# Shaping a minibinder against a Thermoprotei kinase

The target is a non-specific serine/threonine protein kinase from Thermoprotei.

Target sequence: MPDESKIERDRIEKRRFRIKDIDQLKLVDDVFNEYTLKALYEIMNRRIVLEVYGPIAQGKEAKVIWGKDYDGKDLALKVYYTLANRFVNRNPYIIGDRRFSGKPSNPFKLASMWCRKEFRNMKRAYEAGVLVPRPIAFYSNILVMEFIGEEGVPAPLLKDVPPDDVQAAYIDVILNVEKAFIIGKLIHADLSEYNILNWNNKLYIIDWGSAVDSSHPNFMDLLYRDVRNINRFFSKLGASVVDEGKITEALIKRSKGSYIVSDGRVIVDGKDLLGYLSIN

Starting binder: SIKKRIELIKKEIKEVKKDIAQEKKNLARVKKLIKLVKPFIKDSKDPPQKKNLKNILKIIKWAAKEYKFNIADDKEFKKKLKKLLKKLEKKL

A model of the two together, with the target as the first chain:
Amino acid sequence: MPDESKIERDRIEKRRFRIKDIDQLKLVDDVFNEYTLKALYEIMNRRIVLEVYGPIAQGKEAKVIWGKDYDGKDLALKVYYTLANRFVNRNPYIIGDRRFSGKPSNPFKLASMWCRKEFRNMKRAYEAGVLVPRPIAFYSNILVMEFIGEEGVPAPLLKDVPPDDVQAAYIDVILNVEKAFIIGKLIHADLSEYNILNWNNKLYIIDWGSAVDSSHPNFMDLLYRDVRNINRFFSKLGASVVDEGKITEALIKRSKGSYIVSDGRVIVDGKDLLGYLSIN
Amino acid sequence: SIKKRIELIKKEIKEVKKDIAQEKKNLARVKKLIKLVKPFIKDSKDPPQKKNLKNILKIIKWAAKEYKFNIADDKEFKKKLKKLLKKLEKKL
Repeated sequence: MPDESKIERDRIEKRRFRIKDIDQLKLVDDVFNEYTLKALYEIMNRRIVLEVYGPIAQGKEAKVIWGKDYDGKDLALKVYYTLANRFVNRNPYIIGDRRFSGKPSNPFKLASMWCRKEFRNMKRAYEAGVLVPRPIAFYSNILVMEFIGEEGVPAPLLKDVPPDDVQAAYIDVILNVEKAFIIGKLIHADLSEYNILNWNNKLYIIDWGSAVDSSHPNFMDLLYRDVRNINRFFSKLGASVVDEGKITEALIKRSKGSYIVSDGRVIVDGKDLLGYLSIN
Repeated sequence: SIKKRIELIKKEIKEVKKDIAQEKKNLARVKKLIKLVKPFIKDSKDPPQKKNLKNILKIIKWAAKEYKFNIADDKEFKKKLKKLLKKLEKKL
């Protein structure tokens, strides 16, 4: 009917001129809460971040803020949501089954615990020589790291932009899995093309919040699953992949011996992983 | 039918009442954020940091204005729906 339809059309049209503003309101609601603003102020007081550009909502992680340090270098500030339901959906291994019954005791403290865990995992991976965004700092629910991309535009996911040399990229990822496992004593536990950024054919592994120590009782299954996920993706791209069971077994055997690092590769008994697996 | 139009309008009035309530909650939260950030600006002794905090406050104040606009807009919308409802109820 014309009257109620006109009233609704007038409301929609009035708000349509403000659609960009509605998206910015959501960013303010998602990012600028009391706990996050206090954390951001502390990070600024530590002189880790000079500028924060808001609103930014870009990339696959709607919770990433672009910033700059005092030297003008780009930073990524990963802001963990304090809402209990979102953390349960992202990482059940950290939380267990009792955490998000609709009344979490302190969802901010839980976000802080996850932030600290991811920072420490990224630091171990970085020091092991894995290609990850350099972890810089954390405070409360904010992780500060190297921005992979340019001028607020993050690098695309590997899923969305495949590498130019598929076979070389496959080998690079597998070698990074080896470095994380043997040198870093770390299993990503959520590795896939959705957690790898392709920046100018450099493949940065992200989202280390699920990562576990190699002493974890399920480490074999988690390592196997990571390798299988990578194999499935790269096989679809036409790479010649090595059986994930063979790779997993090789990694475990090589982890028991002494190693050296030569030209960015783990050497055990005079062989890198490719030599051990008899890959050209 | 006039009866169906009346029921649809009653349903829409209920929904906009819920929207107004949520918008008021959001405005109150954003007003708390304004109160939180102002001392950070006052206490800052680093001119670039102070400038960045002022920009953040500007964004938060803008969000408050948007919630105030949405509340006023939804109240006007509700008022128009109530007028139409009365008009249609007289035709019963």

Every structure and outcome here is a computed prediction, and none has been confirmed by experiment.

## Charged side chains along the helices

Problem: Does aspartate in place of the binder's Glu12 leave binding intact?

Solution: Yes, predicted binding is essentially untouched. On the first helix, Glu12 forms a salt bridge with target Arg11 but sits near the like charge of target Glu8. The shorter aspartate engages neither, so losing attraction and repulsion together may balance out. The starting design remains the incumbent, our best so far.

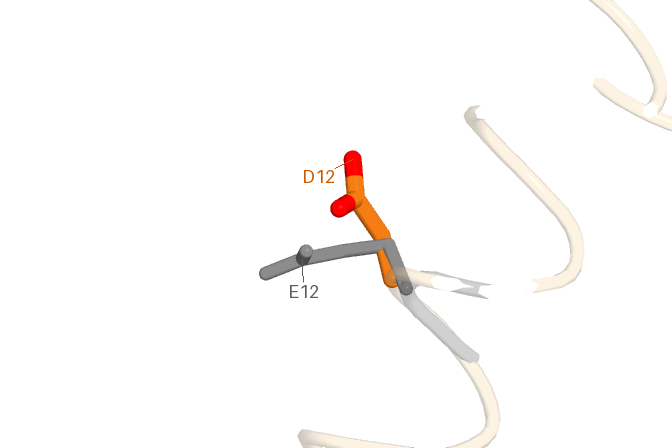
Aspartate in place of Glu12, with the old side chain gray and the new orange; target residues, blue in close-ups, are too distant to appear. Throughout, dashed lines are the polar contacts of just the one model drawn; some don't hold up in repeat predictions, and the text doesn't count them.

Problem: Would we regret ordering methionine in place of Arg5?

Solution: Probably; predicted binding gets worse. This first-helix arginine pairs with target Glu4, whereas the variant cannot be placed reliably on the target. Methionine lacks the charge for that pairing, but without a dependable structure the cause stays open.

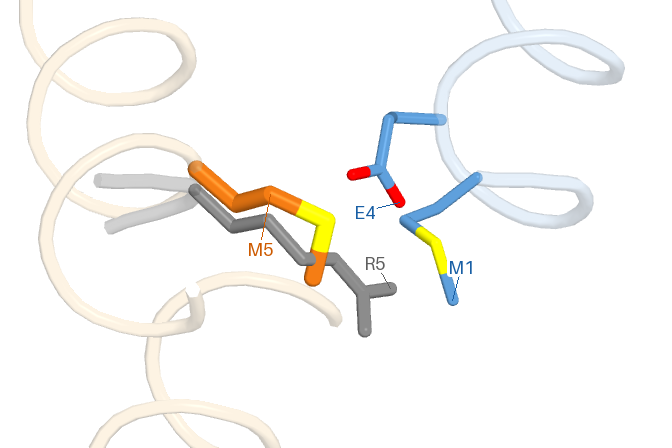
Methionine in place of Arg5, overlaid on the earlier pose beside target Met1 and Glu4.

Problem: How do asparagine in place of Asp43 and lysine in place of Glu76 change binding?

Solution: They leave modelled binding about as it is. Either residue at 43 only grazes target Tyr41. On the second helix, reversing the charge at 76 removes a salt bridge to target Lys14, which appears dispensable. Neither substitution is kept.

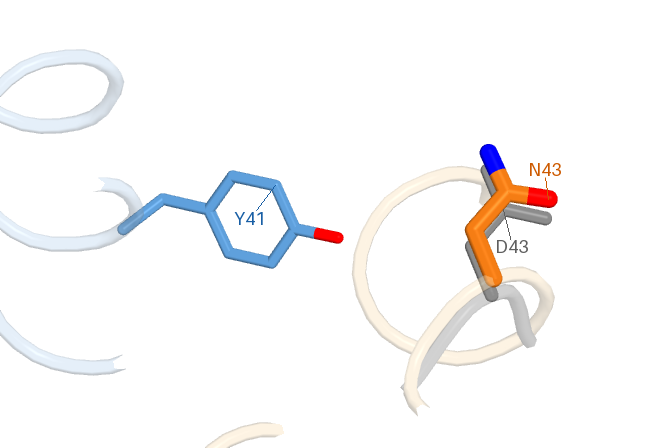
Asparagine in place of Asp43, beside target Tyr41.

## Around the target's Phe32

Problem: Does binding survive serine in place of Leu33?

Solution: Yes, and it is predicted to improve greatly. From the first helix, leucine rests against target Phe32, Asn33, Glu34 and Leu37. Serine instead hydrogen-bonds to the backbone of target Phe32 and Glu34, while binder Val37 gains contact with target Leu37, and binder Ile59 with target Phe32. A small hydroxyl-bearing side chain plausibly satisfies exposed backbone and lets its neighbours settle closer. This variant becomes the incumbent.

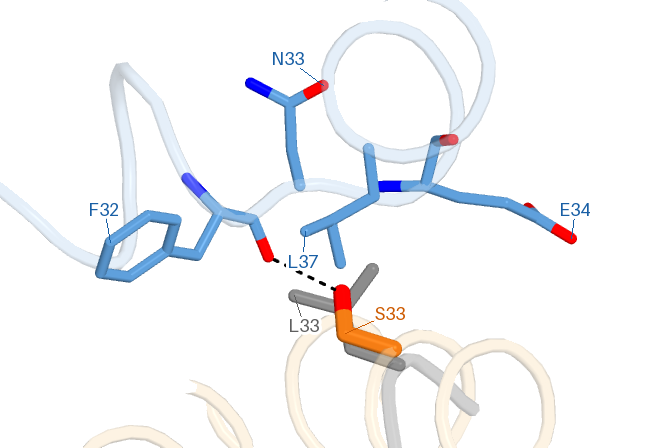
Serine in place of Leu33, with target Phe32, Asn33, Glu34 and Leu37.

Problem: Would methionines in place of Ile59 and Leu81 be an order to regret?

Solution: Not really; computed binding is about unchanged. On the second helix, Met59 keeps isoleucine's contact with target Phe32 and trades target Gln24 for Gly54. Met81 loses leucine's faint touch on target Ile7. The binder shifts its pose without evident benefit, and the incumbent stays.

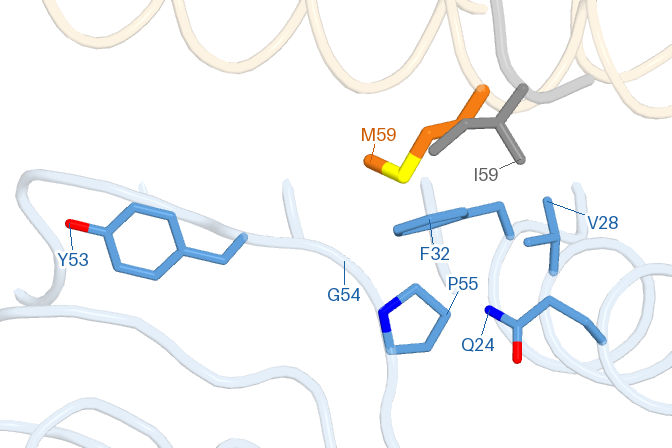
Methionine in place of Ile59, with target residues including Gln24, Phe32 and Gly54.

Problem: What do leucine in place of Ser33 and lysine in place of Phe69 do to binding?

Solution: They severely erode predicted binding. Leucine packs against target Phe32, Asn33 and Leu37 but gives up serine's backbone hydrogen bonds. On the second helix, lysine loses the ring's contact with target Arg18. Having seen position 33 changed alone, we can suspect the reversal, though lysine's share is unknown.

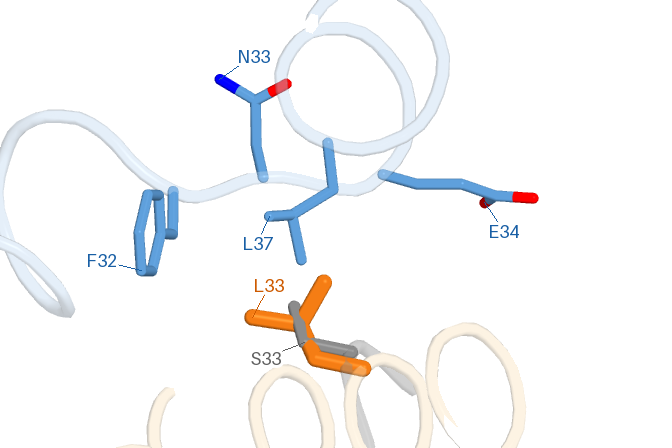
Leucine in place of Ser33, with target Phe32, Asn33, Glu34 and Leu37.

Problem: Does lysine in place of Ile56 leave binding intact?

Solution: No, it badly impairs modelled binding. Ile56, on the second helix, lies against target Phe32, and with lysine no trustworthy pose emerges. The likely difficulty is burying a charge in a hydrophobic patch, where little compensates for the water it must shed.

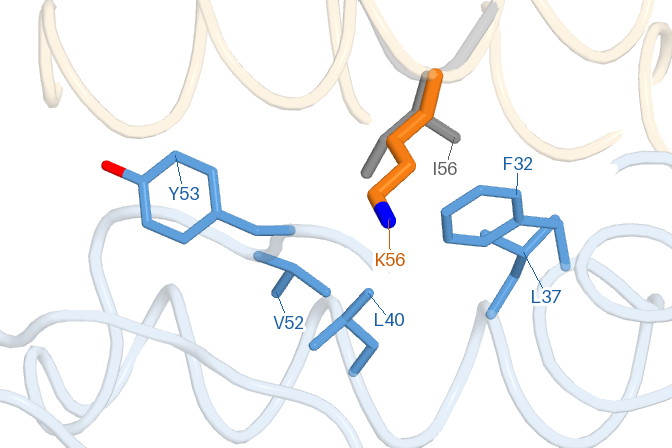
Lysine in place of Ile56, overlaid on the earlier pose near target Phe32, Leu37 and Leu40.

Problem: Would we regret alanine in place of Arg5 together with proline in place of Ala63?

Solution: Not really; expected binding holds level, and the incumbent stands. Proline often strains helices, yet here in the second helix it keeps alanine's contact with target Val28 and adds target Leu25. Ala5 loses the salt bridge to target Glu4. Unless proline compensates, that bridge is dispensable, so its loss may not explain the earlier methionine result at 5.

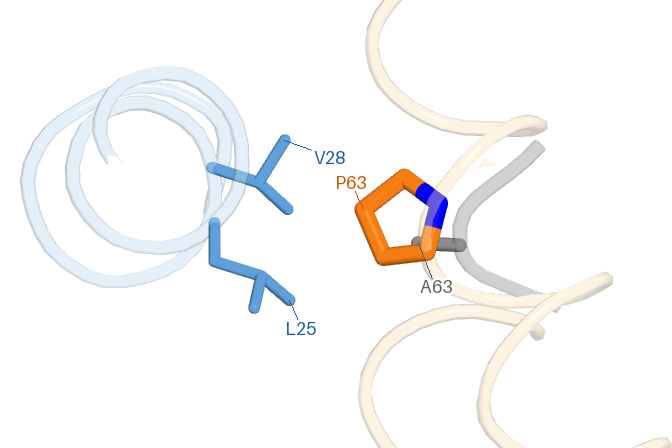
Proline in place of Ala63, with the old binder overlaid on the new pose beside target Leu25 and Val28.

## The second helix and the target's strand and helices

Problem: How does binding respond to isoleucine in place of Pro48 and asparagine in place of Ile59?

Solution: It is predicted to weaken. At the start of the second helix, Ile48 touches target Leu50 as proline does. Ile59 packs against target Gln24 and Phe32, whereas polar asparagine merely brushes target Val28 and Phe32. Lost hydrophobic packing is a reasonable suspect, but neither substitution is tested alone.

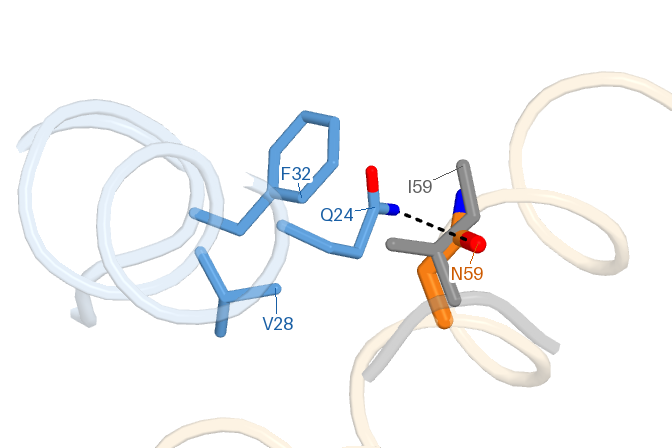
Asparagine in place of Ile59, with target Gln24, Val28 and Phe32.

Problem: Is binding preserved with glutamine in place of Asn52?

Solution: Yes, the prediction scarcely moves. Asparagine hydrogen-bonds to the backbone of target Leu50, and the longer glutamine to that of target Val52, also reaching target Met44. Both lean on target Glu51. The amides seem to serve this strand about equally well, and the incumbent keeps asparagine.

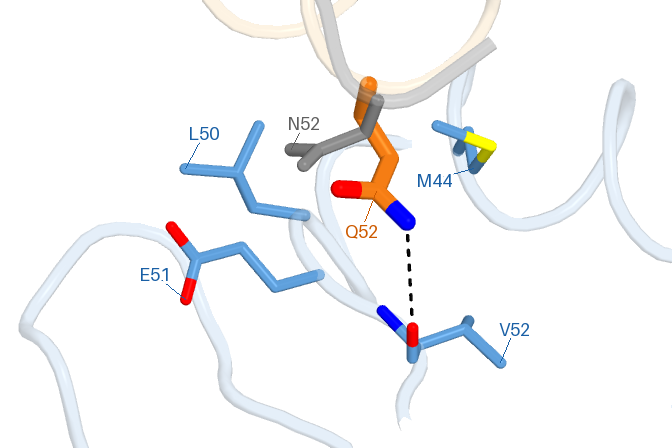
Glutamine in place of Asn52, with target Met44, Leu50, Glu51 and Val52.

Problem: Would we regret ordering glutamine in place of Asn52 along with phenylalanine in place of Asn70?

Solution: No, the pair improves predicted binding. Gln52 lies against target Leu50 and Glu51, without asparagine's backbone hydrogen bond. Midway along the second helix, Asn70 hardly reaches target Arg15, whereas Phe70 packs against target Arg15 and Leu25 and hydrogen-bonds to that arginine through its own backbone. Glutamine alone changes little, so the gain points to phenylalanine, at least in this pairing. Its ring probably covers the leucine and the arginine's nonpolar stem. Both substitutions enter the incumbent.

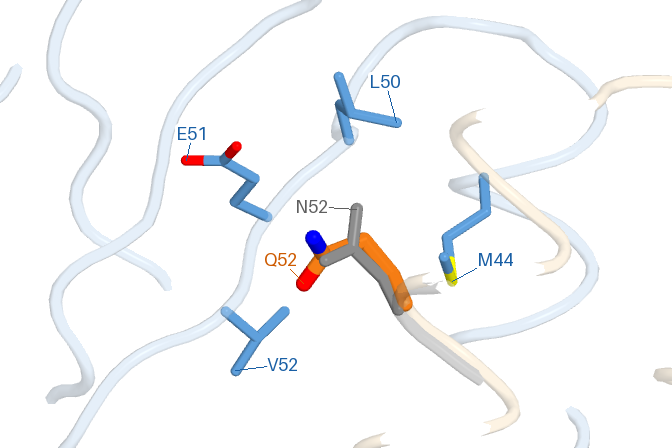
Glutamine in place of Asn52 in the paired variant, with target Met44, Leu50, Glu51 and Val52.

Problem: How do arginine in place of Pro48 and methionine in place of Gln49 change binding?

Solution: They leave computed binding much the same. Arg48 preserves the contact with target Leu50. Gln49 touches target Met44 and hydrogen-bonds to target Asn45; methionine gives up that bond but packs against both residues and target Tyr41. Binder Asp46, in the loop, lets go of target Tyr70. Gains and losses may cancel, and neither substitution is kept.

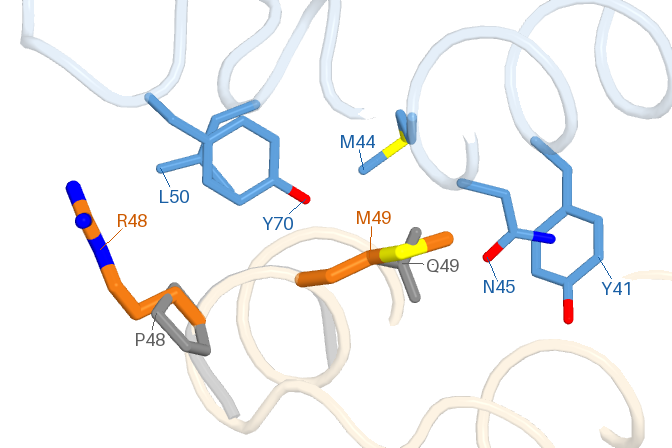
Arginine in place of Pro48 and methionine in place of Gln49, with target Tyr41, Met44, Asn45, Leu50 and Tyr70.

Problem: Does binding withstand methionine in place of Gln49 plus isoleucine in place of Glu66?

Solution: Yes, it is essentially untouched in the prediction. Met49 again exchanges a hydrogen bond for wider packing. Glu66 pairs with target Arg18 but lies near the negative charge of target Asp21; isoleucine drops both interactions and meets target Leu25. Binder Glu23 and Asp73 now pair with that arginine, perhaps compensating. The incumbent stays.

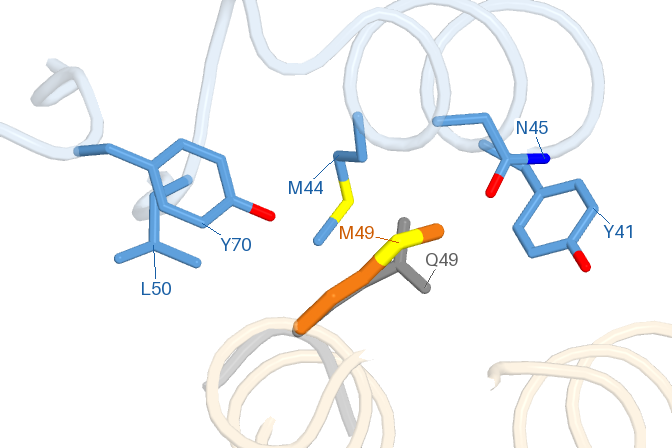
Methionine in place of Gln49, with target residues including Tyr41, Met44 and Asn45.

## The binder's C-terminal end

Problem: Is glutamine in place of Lys91 something we would regret?

Solution: Not really; modelled binding is about unchanged. Neither side chain makes a lasting contact with the target, which presumably explains the indifference. Lysine stays.

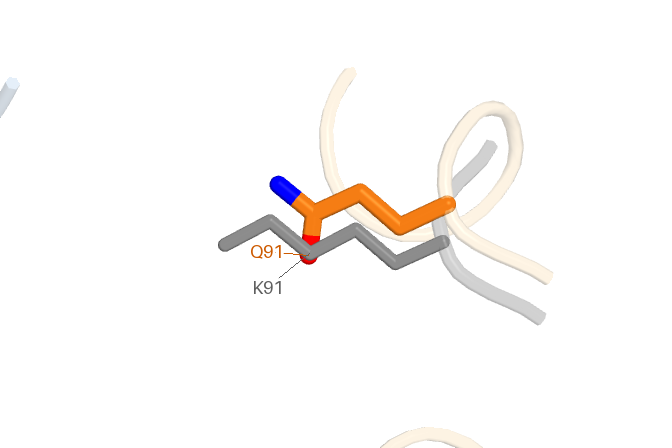
Glutamine in place of Lys91, with no target residue near enough to show.

Problem: What does alanine in place of Lys87 do to binding?

Solution: It leaves predicted binding roughly where it is. Lysine's salt bridge to target Asp3 gives way to alanine's contact with target Met1. An ion pair at the rim competes with water and may be worth little. The incumbent is retained.

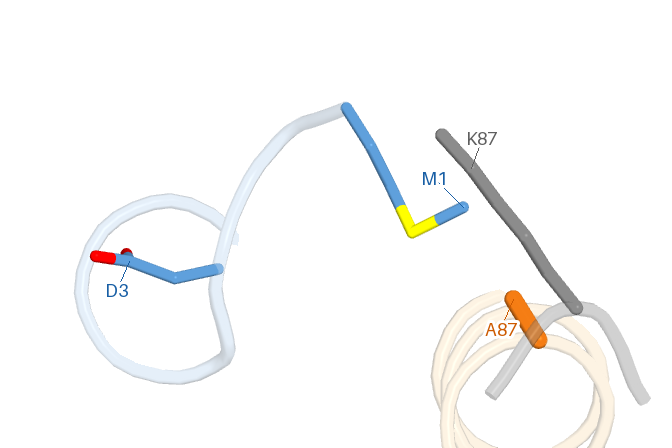
Alanine in place of Lys87, with target Met1 and Asp3.

## Around the target's Met44 and Glu51

Problem: Does methionine in place of Gln49, on its own, leave binding intact?

Solution: Yes, computed binding barely changes. Packing against target Tyr41, Met44 and Asn45 seems an even trade for glutamine's hydrogen bond to target Asn45. The incumbent keeps Gln49.

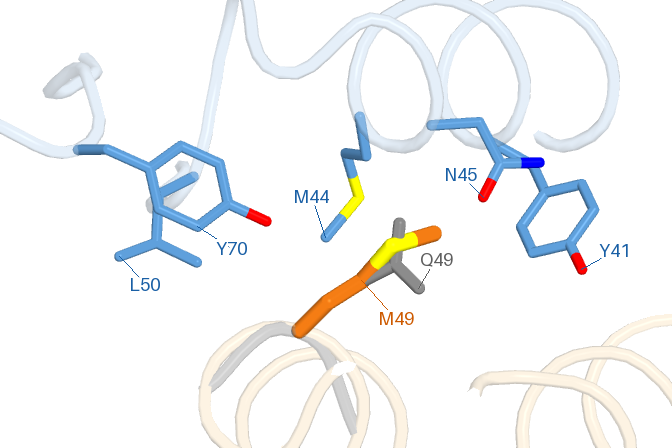
Methionine alone in place of Gln49, with target Tyr41, Met44, Asn45, Leu50 and Tyr70.

Problem: Would we regret ordering serine in place of Gln52?

Solution: Probably; predicted binding gets much worse. Serine hydrogen-bonds to the backbone of target Val52 but loses glutamine's packing against target Leu50 and Glu51. Nearby, binder Asp46 loses its salt bridge to target Arg47, and binder Gln49 its hydrogen bond to target Asn45. Since asparagine and glutamine both reach target Glu51, serine may simply be too short.

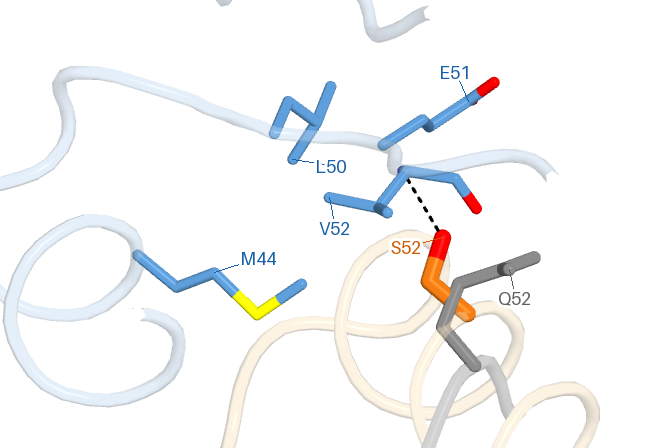
Serine in place of Gln52, with target Met44, Leu50, Glu51 and Val52.

## The whole interface

The best design carries serine in place of Leu33, glutamine in place of Asn52 and phenylalanine in place of Asn70. It is predicted to bind far better than the starting binder.

Final binder: SIKKRIELIKKEIKEVKKDIAQEKKNLARVKKSIKLVKPFIKDSKDPPQKKQLKNILKIIKWAAKEYKFFIADDKEFKKKLKKLLKKLEKKL

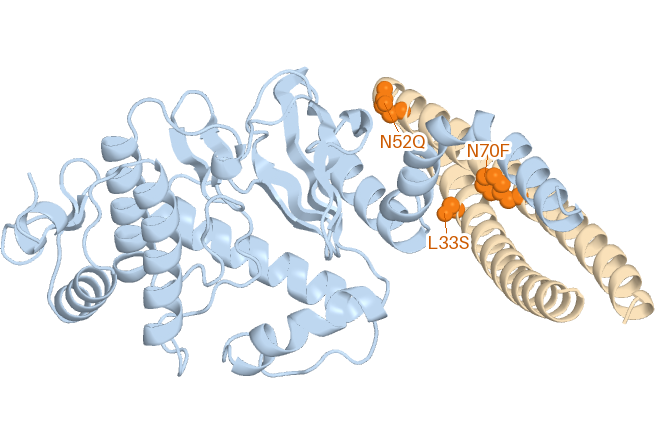
The final complex, with the target pale blue, the binder pale orange and the substituted side chains as orange spheres.

What, then, does this target want? Around its Phe32, the predictions favor a small hydrogen-bonding residue at binder position 33, supported by hydrophobic side chains at 56 and 59. They also favor an aromatic ring at binder position 70, against target Arg15 and Leu25, and an amide at 52 long enough to lie against target Glu51.

They are more permissive at binder positions 12, 49, 87 and 91, and several individual salt bridges appear expendable. They argue against lysine at 56, serine at 52, leucine at 33 and, for unclear reasons, methionine at 5. Asparagine at 59 and lysine at 69 also merit caution, although each is seen only alongside another substitution.